User: The target is Cas2, a CRISPR-associated endoribonuclease. Its site is an exposed strand with neighbouring helices and loops.

Target sequence: MILISYDIQDDKLRTKFSKYIKRFGHRLQYSVYEIDNSERILDNIITDINNNFMDKFSEADSVLIIKLSKTCDVIRMGYAIHEESDIVIV

Starting minibinder, 80 residues: SNNIWVYIFTKLKTKKDADEAAEQIRALGKSYGVDSLTVEIKKDGISINISQEKPNDISVKKFVELVSEILSILKYFKNR

In silico complex, binder last:
């Protein structure tokens, strides 16, 4: 399982990034996506971040990409996780 | 493949902060002994790649601790 988590302050840049990532996966929660486990897709995403997104980041912006083991357990806590919502306070 | 990895991409306030963070992160990686840690700097941007082959319960714990400490270092430089 491959996860992408991002924290991007600028609304236009954040929307552009999320639309880009949606081409390769689906949203798990706000600013967190599971992407296709393809080495080619991953290499393209890393290249695009370095070449086309990083220069536009503000000082607080970040992207985290994680490959988890086949045997990892995912635990989700909170009220609801909805693709069209929400900040969840637990 | 039976590996785990993390890529972290972020900007810091200055190139000096990125250089200082990278020095601390590289030193931390040596003490943890992960299979691969690379840190690249481009202006004030920092990219960190960490990987561990054939993880077991001990090496997964160390990997998570290392990632957590790296994120703490980055948070320090972002907030100061």
């Amino acid at each position: 399982m491959i996860l992408i988590s991002y924290d991007i302050q600028d609304d236009k840049l954040r929307t552009k990034f999320s639309k880009y990532i949606k081409r390769f996966g689906h949203r798990l929660q706000y600013s967190v996506y599971e992407i296709d486990n393809s080495e080619r897709i991953l290499d393209n995403i890393i290249t695009d971040i370095n070449n086309n997104f990083m220069d536009k980041f503000s000082e607080a912006d970040s992207v985290l990409i994680i490959k988890l083991s086949k045997t990892c357990d995912v635990i989700r806590m909170g009220y609801a996780i909805h693709e069209e919502s929400d900040i969840v306070i637990v | 493949s039976n590996n785990i990895w993390v890529y972290i991409f972020t900007k810091l306030k200055t190139k000096k902060d990125a250089d200082e963070a990278a020095e601390q992160i590289r030193a931390l990686g040596k003490s943890y002994g992960v299979d691969s840690l690379t840190v690249e700097i481009k202006k004030d941007g920092i990219s960190i790649n960490i990987s561990q082959e054939k993880p077991n319960d001990i090496s997964v714990k160390k990997f998570v601790e290392l990632v957590s400490e790296i994120l703490s270092i980055l948070k320090y430089f972002k907030n100061r």

How do they meet?

Reply: The binder's first strand pairs with the backbone of target Val63, Ile65 and Lys67. Every structure and outcome here is computed, and none is confirmed by experiment.

User: Binder Ile46, in strand 3, grazes target Met54. Is the p.Ile46Leu variant a weaker or stronger partner?

Reply: Much stronger, the prediction suggests, so it becomes the parent, the design that further edits build on. Leucine also just grazes Met54, while binder Lys78 gains a hydrogen bond to the target Glu59 backbone. Better internal packing may be responsible.

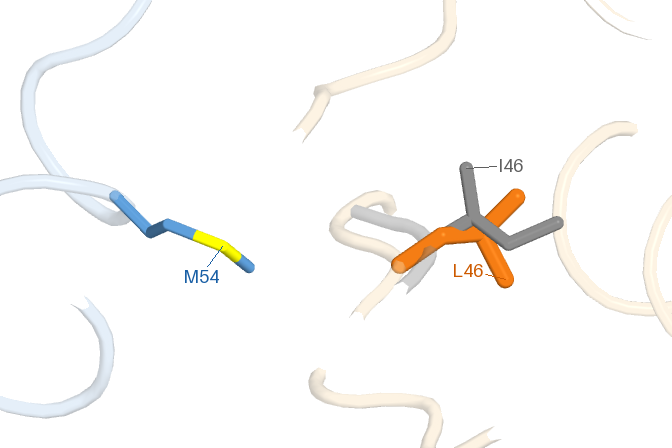
The p.Ile46Leu edit beside target Met54, with the old side chain gray, the new orange and the target blue. Each close-up shows one of several predicted models, with close polar atoms joined by dashes; the description keeps to bonds found in a majority of the models.

User: Binder Leu46 skims target Met54, and Lys61 has no stable target contact. Is p.Leu46Ile with p.Lys61Ser neutral for binding?

Reply: No, it is predicted to be very detrimental, and the parent stays. No reliable pose emerges. Undoing the leucine gain could suffice, leaving the serine's role unknown.

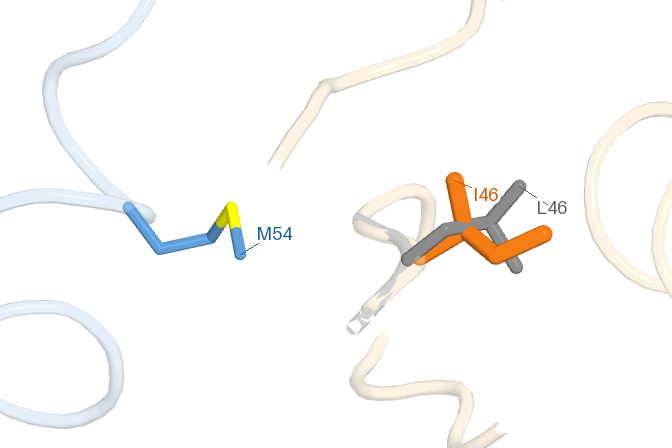
The p.Leu46Ile edit beside target Met54.

User: Binder Ser31, in helix 1, has no steady target partner. Sort p.Ser31Glu: stronger, weaker or no change?

Reply: Essentially no predicted change, so it is not kept. Glutamate finds no partner either.

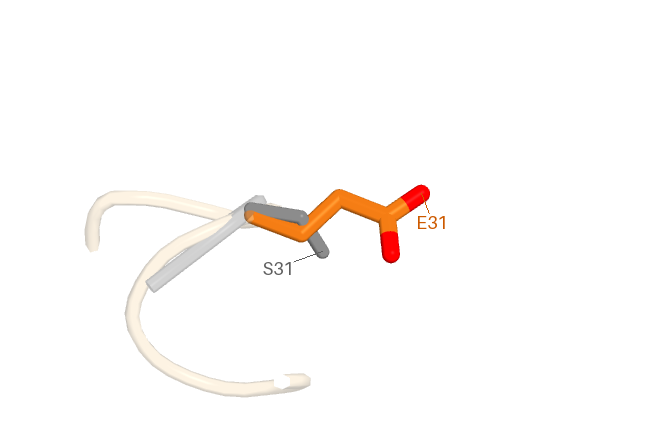
The p.Ser31Glu edit, with no target residue nearby.

User: Binder Trp5, in strand 1, lies against target Ile2, Leu42, Ile65, Ile66 and Lys67. Is p.Trp5Glu worth pursuing?

Reply: Yes, it is predicted to bind better and becomes the parent. Glu5 keeps the backbone pairing and packing with target Lys67 and adds a salt bridge to it. Elsewhere, binder Tyr7 reaches target Ile65 and binder Ser47 bonds to target Asn50, though binder Ser1 and Ile4 lose contacts. The gains apparently outweigh the lost hydrophobic packing.

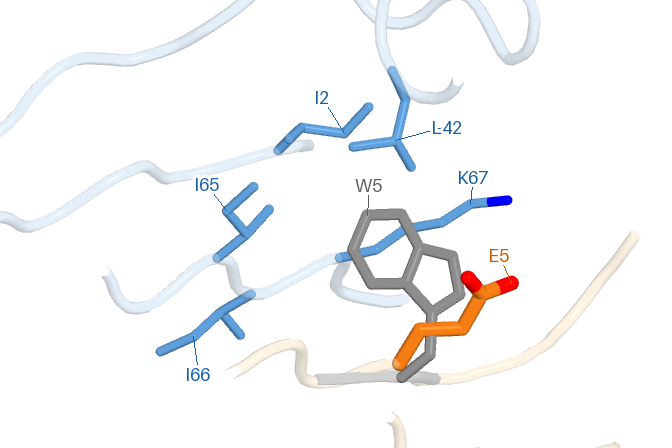
The p.Trp5Glu edit with target Ile2, Leu42, Ile65, Ile66 and Lys67.

User: Binder Phe9, in strand 1, nestles among target Ile46, Ile49, Asn50, Met54, Val63 and Ile65. Will the target be bound less tightly after p.Phe9Glu?

Reply: Yes, far less tightly in the prediction, so the parent stands. The binder cannot be placed confidently, probably because burying a charge in this greasy pocket is costly.

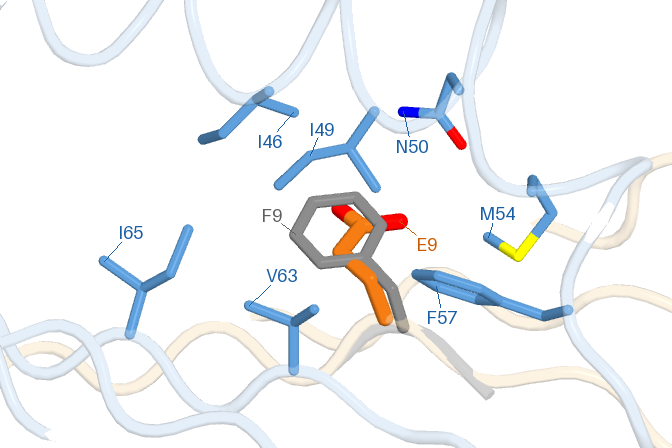
The p.Phe9Glu edit with target Ile46, Ile49, Met54 and Val63.

User: Binder Tyr7, in strand 1, rests on target Ile46 and Ile65. Does p.Tyr7Thr make a weaker or stronger partner?

Reply: Weaker, as modelled, and it is dropped. Thr7 keeps the backbone pairing but seems too short to cover those isoleucines. The binder's Glu5 salt bridge and Ser47 hydrogen bond also go.

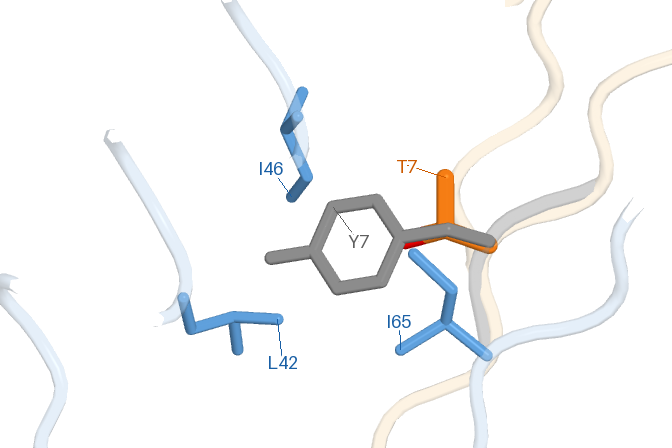
The p.Tyr7Thr edit with target Leu42, Ile46 and Ile65.

User: Binder Arg26, in helix 1, makes no lasting target contact. Is p.Arg26Lys neutral?

Reply: Yes, neutral by prediction, leaving the parent as it is. Lysine keeps the charge and likewise stays off the interface.

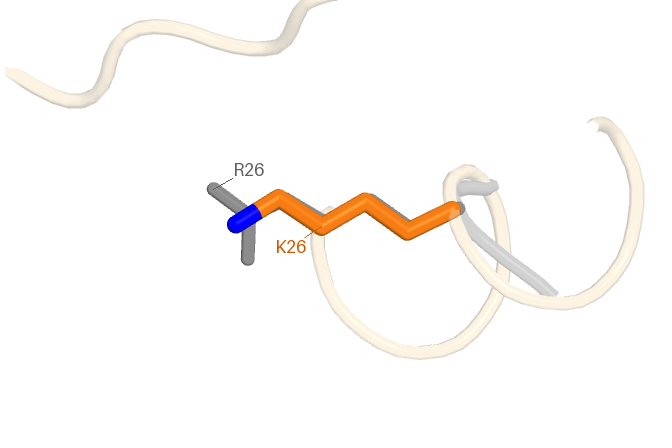
The p.Arg26Lys edit, with no target residue nearby.

User: Binder Glu5 forms a salt bridge with target Lys67, and binder Val6 touches target Ile66. Sort p.Glu5Phe with p.Val6Ile: stronger, weaker or no change?

Reply: A much weaker predicted binder, so neither is kept. Both residues retain their partners, but the salt bridge disappears. That loss may matter, though the bulkier isoleucine could contribute.

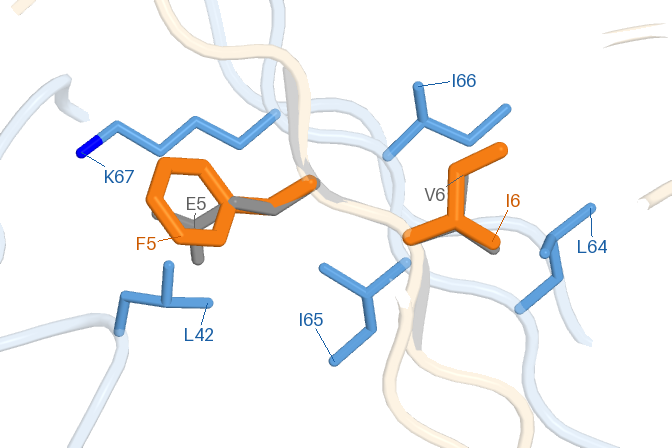
The p.Glu5Phe and p.Val6Ile edits with target Ile66 and Lys67.

User: Binder Tyr7 covers target Ile46 and Ile65, while binder Phe9 fills the pocket. Is p.Tyr7Arg with p.Phe9Trp worth pursuing?

Reply: No, it is predicted to bind far worse. Arg7 loses packing against target Ile65. Trp9 stays in the pocket and hydrogen-bonds to target Asn50, which loses its bond to binder Ser47. Either charge on a hydrophobic patch or crowding could be responsible.

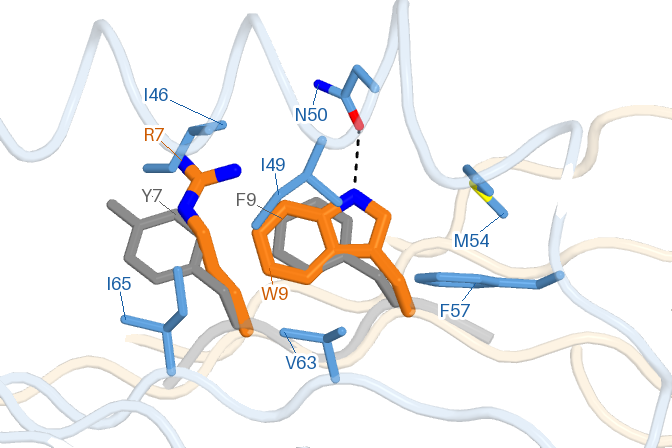
The p.Tyr7Arg and p.Phe9Trp edits with target Ile46, Asn50 and Ile65.

User: Beyond the pocket-filling Phe9, binder loop residue Leu12 brushes target Glu59. Will binding be looser after p.Phe9Arg with p.Leu12Pro?

Reply: Yes, it is computed to be far looser, and both are discarded. There is no dependable pose. Arginine may suit the pocket poorly, and proline may distort the loop.

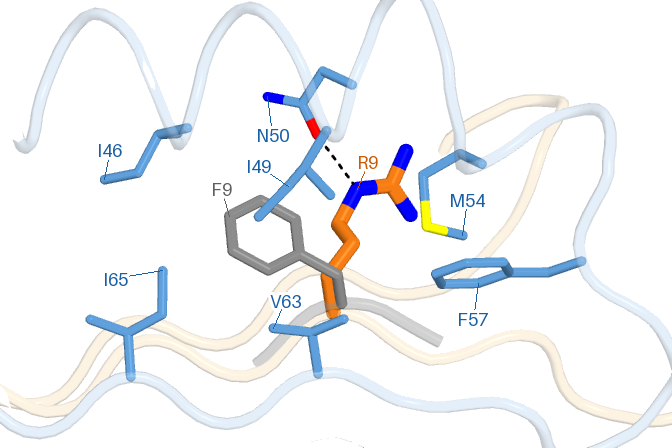
The p.Phe9Arg edit with target Ile46, Ile49, Met54 and Val63.

User: Binder Glu5 pairs with target Lys67, and binder Tyr7 with target Ile46 and Ile65. Is p.Glu5Tyr with p.Tyr7Trp weaker or stronger?

Reply: Weaker, the prediction suggests, so the parent holds. Trp7 additionally reaches target Leu42 and Lys67, but Tyr5 cannot form the salt bridge. Losing glutamate may outweigh the wider packing.

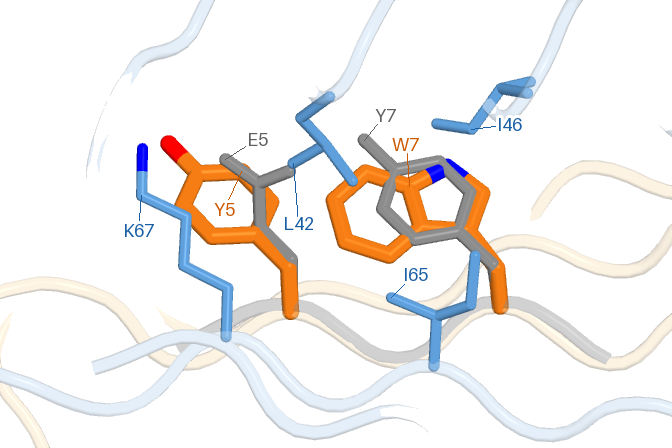
The p.Glu5Tyr and p.Tyr7Trp edits with target Leu42, Ile46, Ile65 and Lys67.

User: Binder Lys13, in a loop, leans on target Glu59. Is p.Lys13His a neutral change?

Reply: Yes, as modelled, and it is not carried forward. Histidine keeps the contact and adds a hydrogen bond to Glu59, perhaps worth little where water competes.

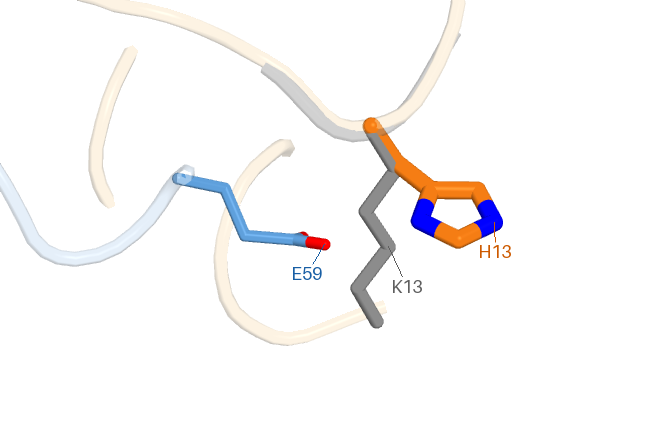
The p.Lys13His edit beside target Glu59.

User: Binder Lys11, ending strand 1, hydrogen-bonds to the backbone of target Asp55 and Phe57 and touches Phe57 and Ser58. Sort p.Lys11His: stronger, weaker or no change?

Reply: A weaker predicted binder, so lysine stays. Histidine bonds to the target Met54 backbone instead and lies against Met54 and Phe57. It probably lacks the reach for the original bonds.

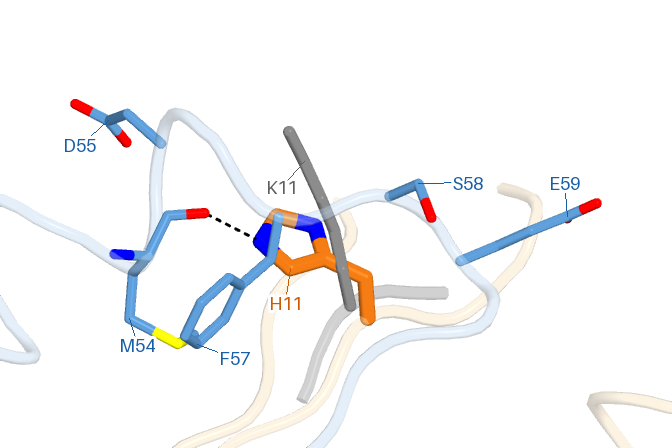
The p.Lys11His edit with target Met54, Asp55, Phe57 and Ser58.

User: Binder Lys78, in helix 2, bonds to the target Glu59 backbone. Is p.Lys78Leu worth pursuing?

Reply: Not for binding, which is predicted to be about unchanged. Leucine meets target Ala60 instead, and binder Lys11 gains backbone bonds to target Ala60 and Asp61, possibly offsetting the lost bond.

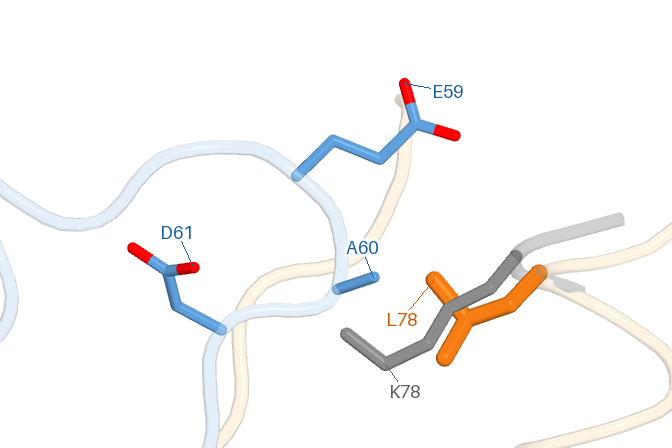
The p.Lys78Leu edit with target Glu59, Ala60 and Asp61.

User: Binder Tyr7 sits on target Ile46 and Ile65, while binder Pro55, in strand 3, has no regular target contact. Will binding be less tight after p.Tyr7Trp with p.Pro55Met?

Reply: No, tighter by prediction, and this becomes the parent. Trp7 adds target Leu42 and Lys67, while Met55 stays off the interface. Binder Val64 and Val67 reach target Met77, and binder Asn3 bonds to target Ser69, although binder Glu5 and Lys42 lose salt bridges. The broader ring may help, as may freeing a strand of proline, but neither edit is tested alone.

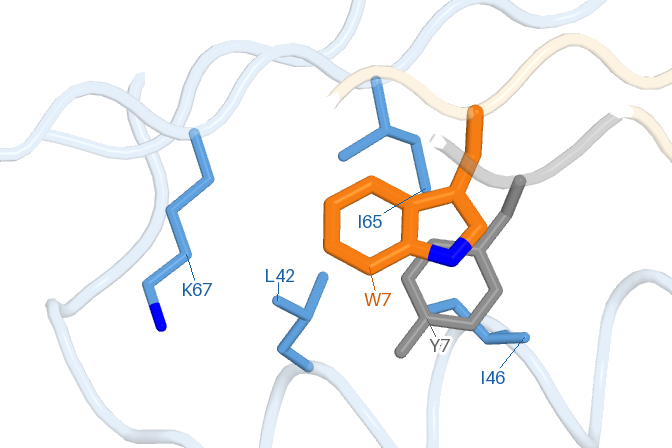
The p.Tyr7Trp edit with target Leu42, Ile46, Ile65 and Lys67.

User: Binder Lys11 still bonds to the backbone of target Asp55 and Phe57. Is the p.Lys11Leu variant weaker or stronger?

Reply: Much weaker, as computed, and it is set aside. Leucine touches target Phe57 and Ser58, but its side chain cannot donate hydrogen bonds, which likely explains the drop.

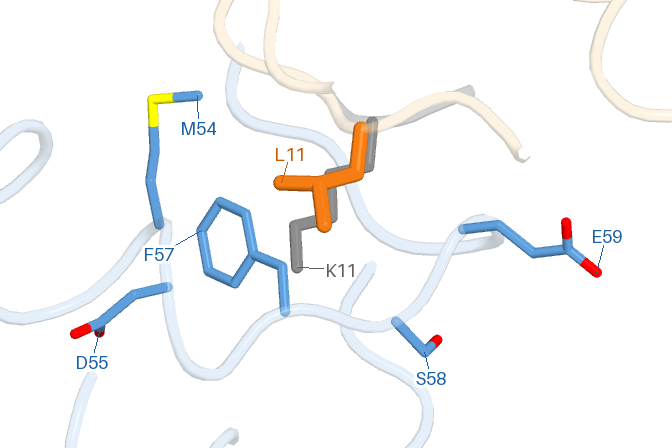
The p.Lys11Leu edit with target Asp55, Phe57 and Ser58.

User: Binder Phe9 occupies the pocket, and binder Leu46 just reaches target Met54. Is p.Phe9Leu with p.Leu46Phe neutral?

Reply: No, it is predicted to be very detrimental, so the parent remains. Leu9 keeps its backbone pairing but packs only against target Ile49, and Phe46 makes no stable target contact. An underfilled pocket is plausible, though Phe46 may also disturb the binder's core.

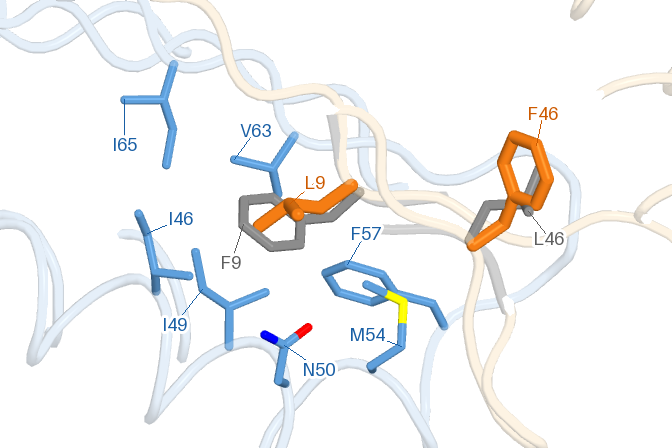
The p.Phe9Leu and p.Leu46Phe edits with target Ile49, Asn50 and Met54.

User: Binder Gly45, in strand 3, lightly touches target Met54. Sort p.Gly45Phe: stronger, weaker or no change?

Reply: Weaker in the prediction, so glycine stays. The ring meets target Met54 and Asp55, but binder Lys11 loses its bond to Asp55, and helix 2 loses contacts with target Met77 and Ile81. The bulk may shift the binder.

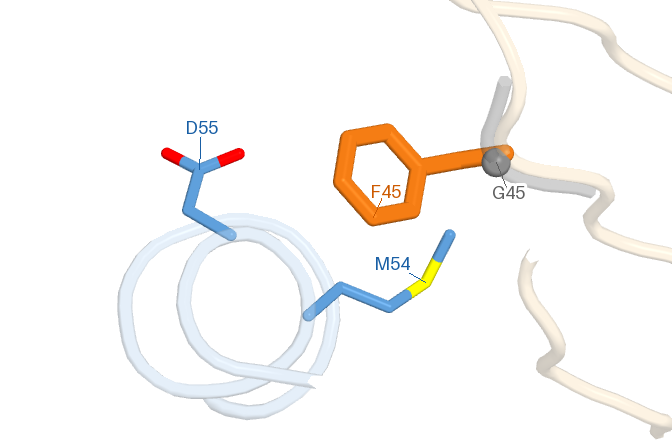
The p.Gly45Phe edit with target Met54 and Asp55.

User: Binder Ser68, in helix 2, grazes target Ala80. Is p.Ser68Arg worth pursuing?

Reply: Not for binding, which is expected to stay about the same. Arginine finds no steady partner, and binder Val67 and Leu71 lose contacts without evident cost.

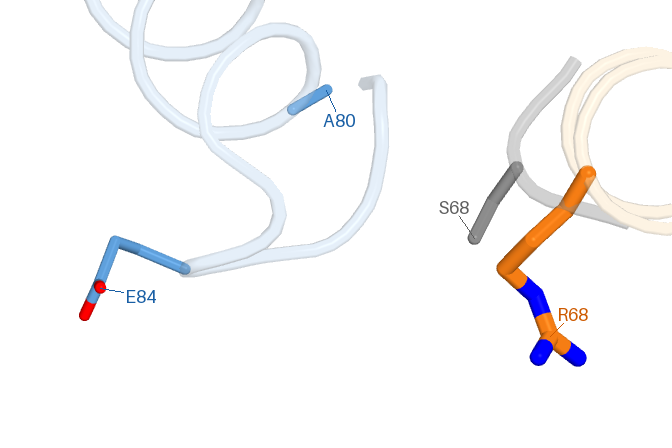
The p.Ser68Arg edit with target Ala80 and Glu84.

User: Which design comes out best?

Reply: The one carrying p.Trp5Glu, p.Tyr7Trp, p.Ile46Leu and p.Pro55Met. It is predicted to bind far better than the start, with a confidently modelled interface.

Its sequence: SNNIEVWIFTKLKTKKDADEAAEQIRALGKSYGVDSLTVEIKKDGLSINISQEKMNDISVKKFVELVSEILSILKYFKNR

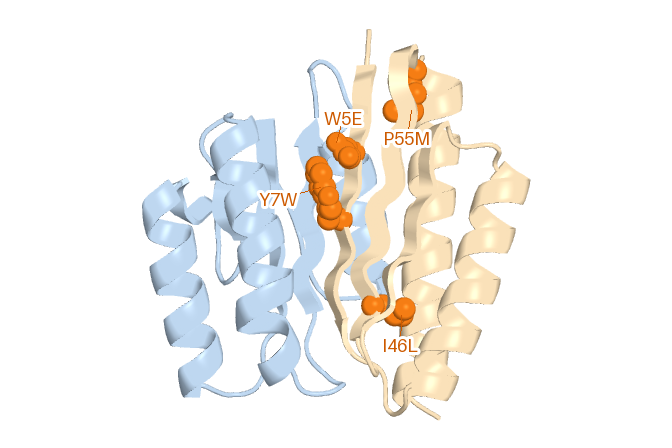
The whole final complex, with the target pale blue, the binder pale orange and the changed side chains as orange spheres.

User: What does this target want from a binder?

Reply: The predictions favor a binder strand paired with target Val63, Ile65 and Lys67. Along it, they favor Phe9 in the hydrophobic pocket, a large aromatic at position 7 over target Ile46 and Ile65, and Lys11 donating hydrogen bonds to the backbone of target Asp55 and Phe57. Glutamate beats tryptophan at binder position 5, although its salt bridge is absent from the best design. Behind the strand, binder Leu46 is preferred to isoleucine, Met55 is supported only together with Trp7, and helix 2 adds packing on target Met77 and Ile81.

They disfavor a charge at binder position 9, threonine at 7, histidine or leucine at 11, and bulk at 45. Every design replacing Phe9 fares far worse, though most carry a second edit. The edits tried at binder positions 13, 26, 31, 68 and 78 make little predicted difference.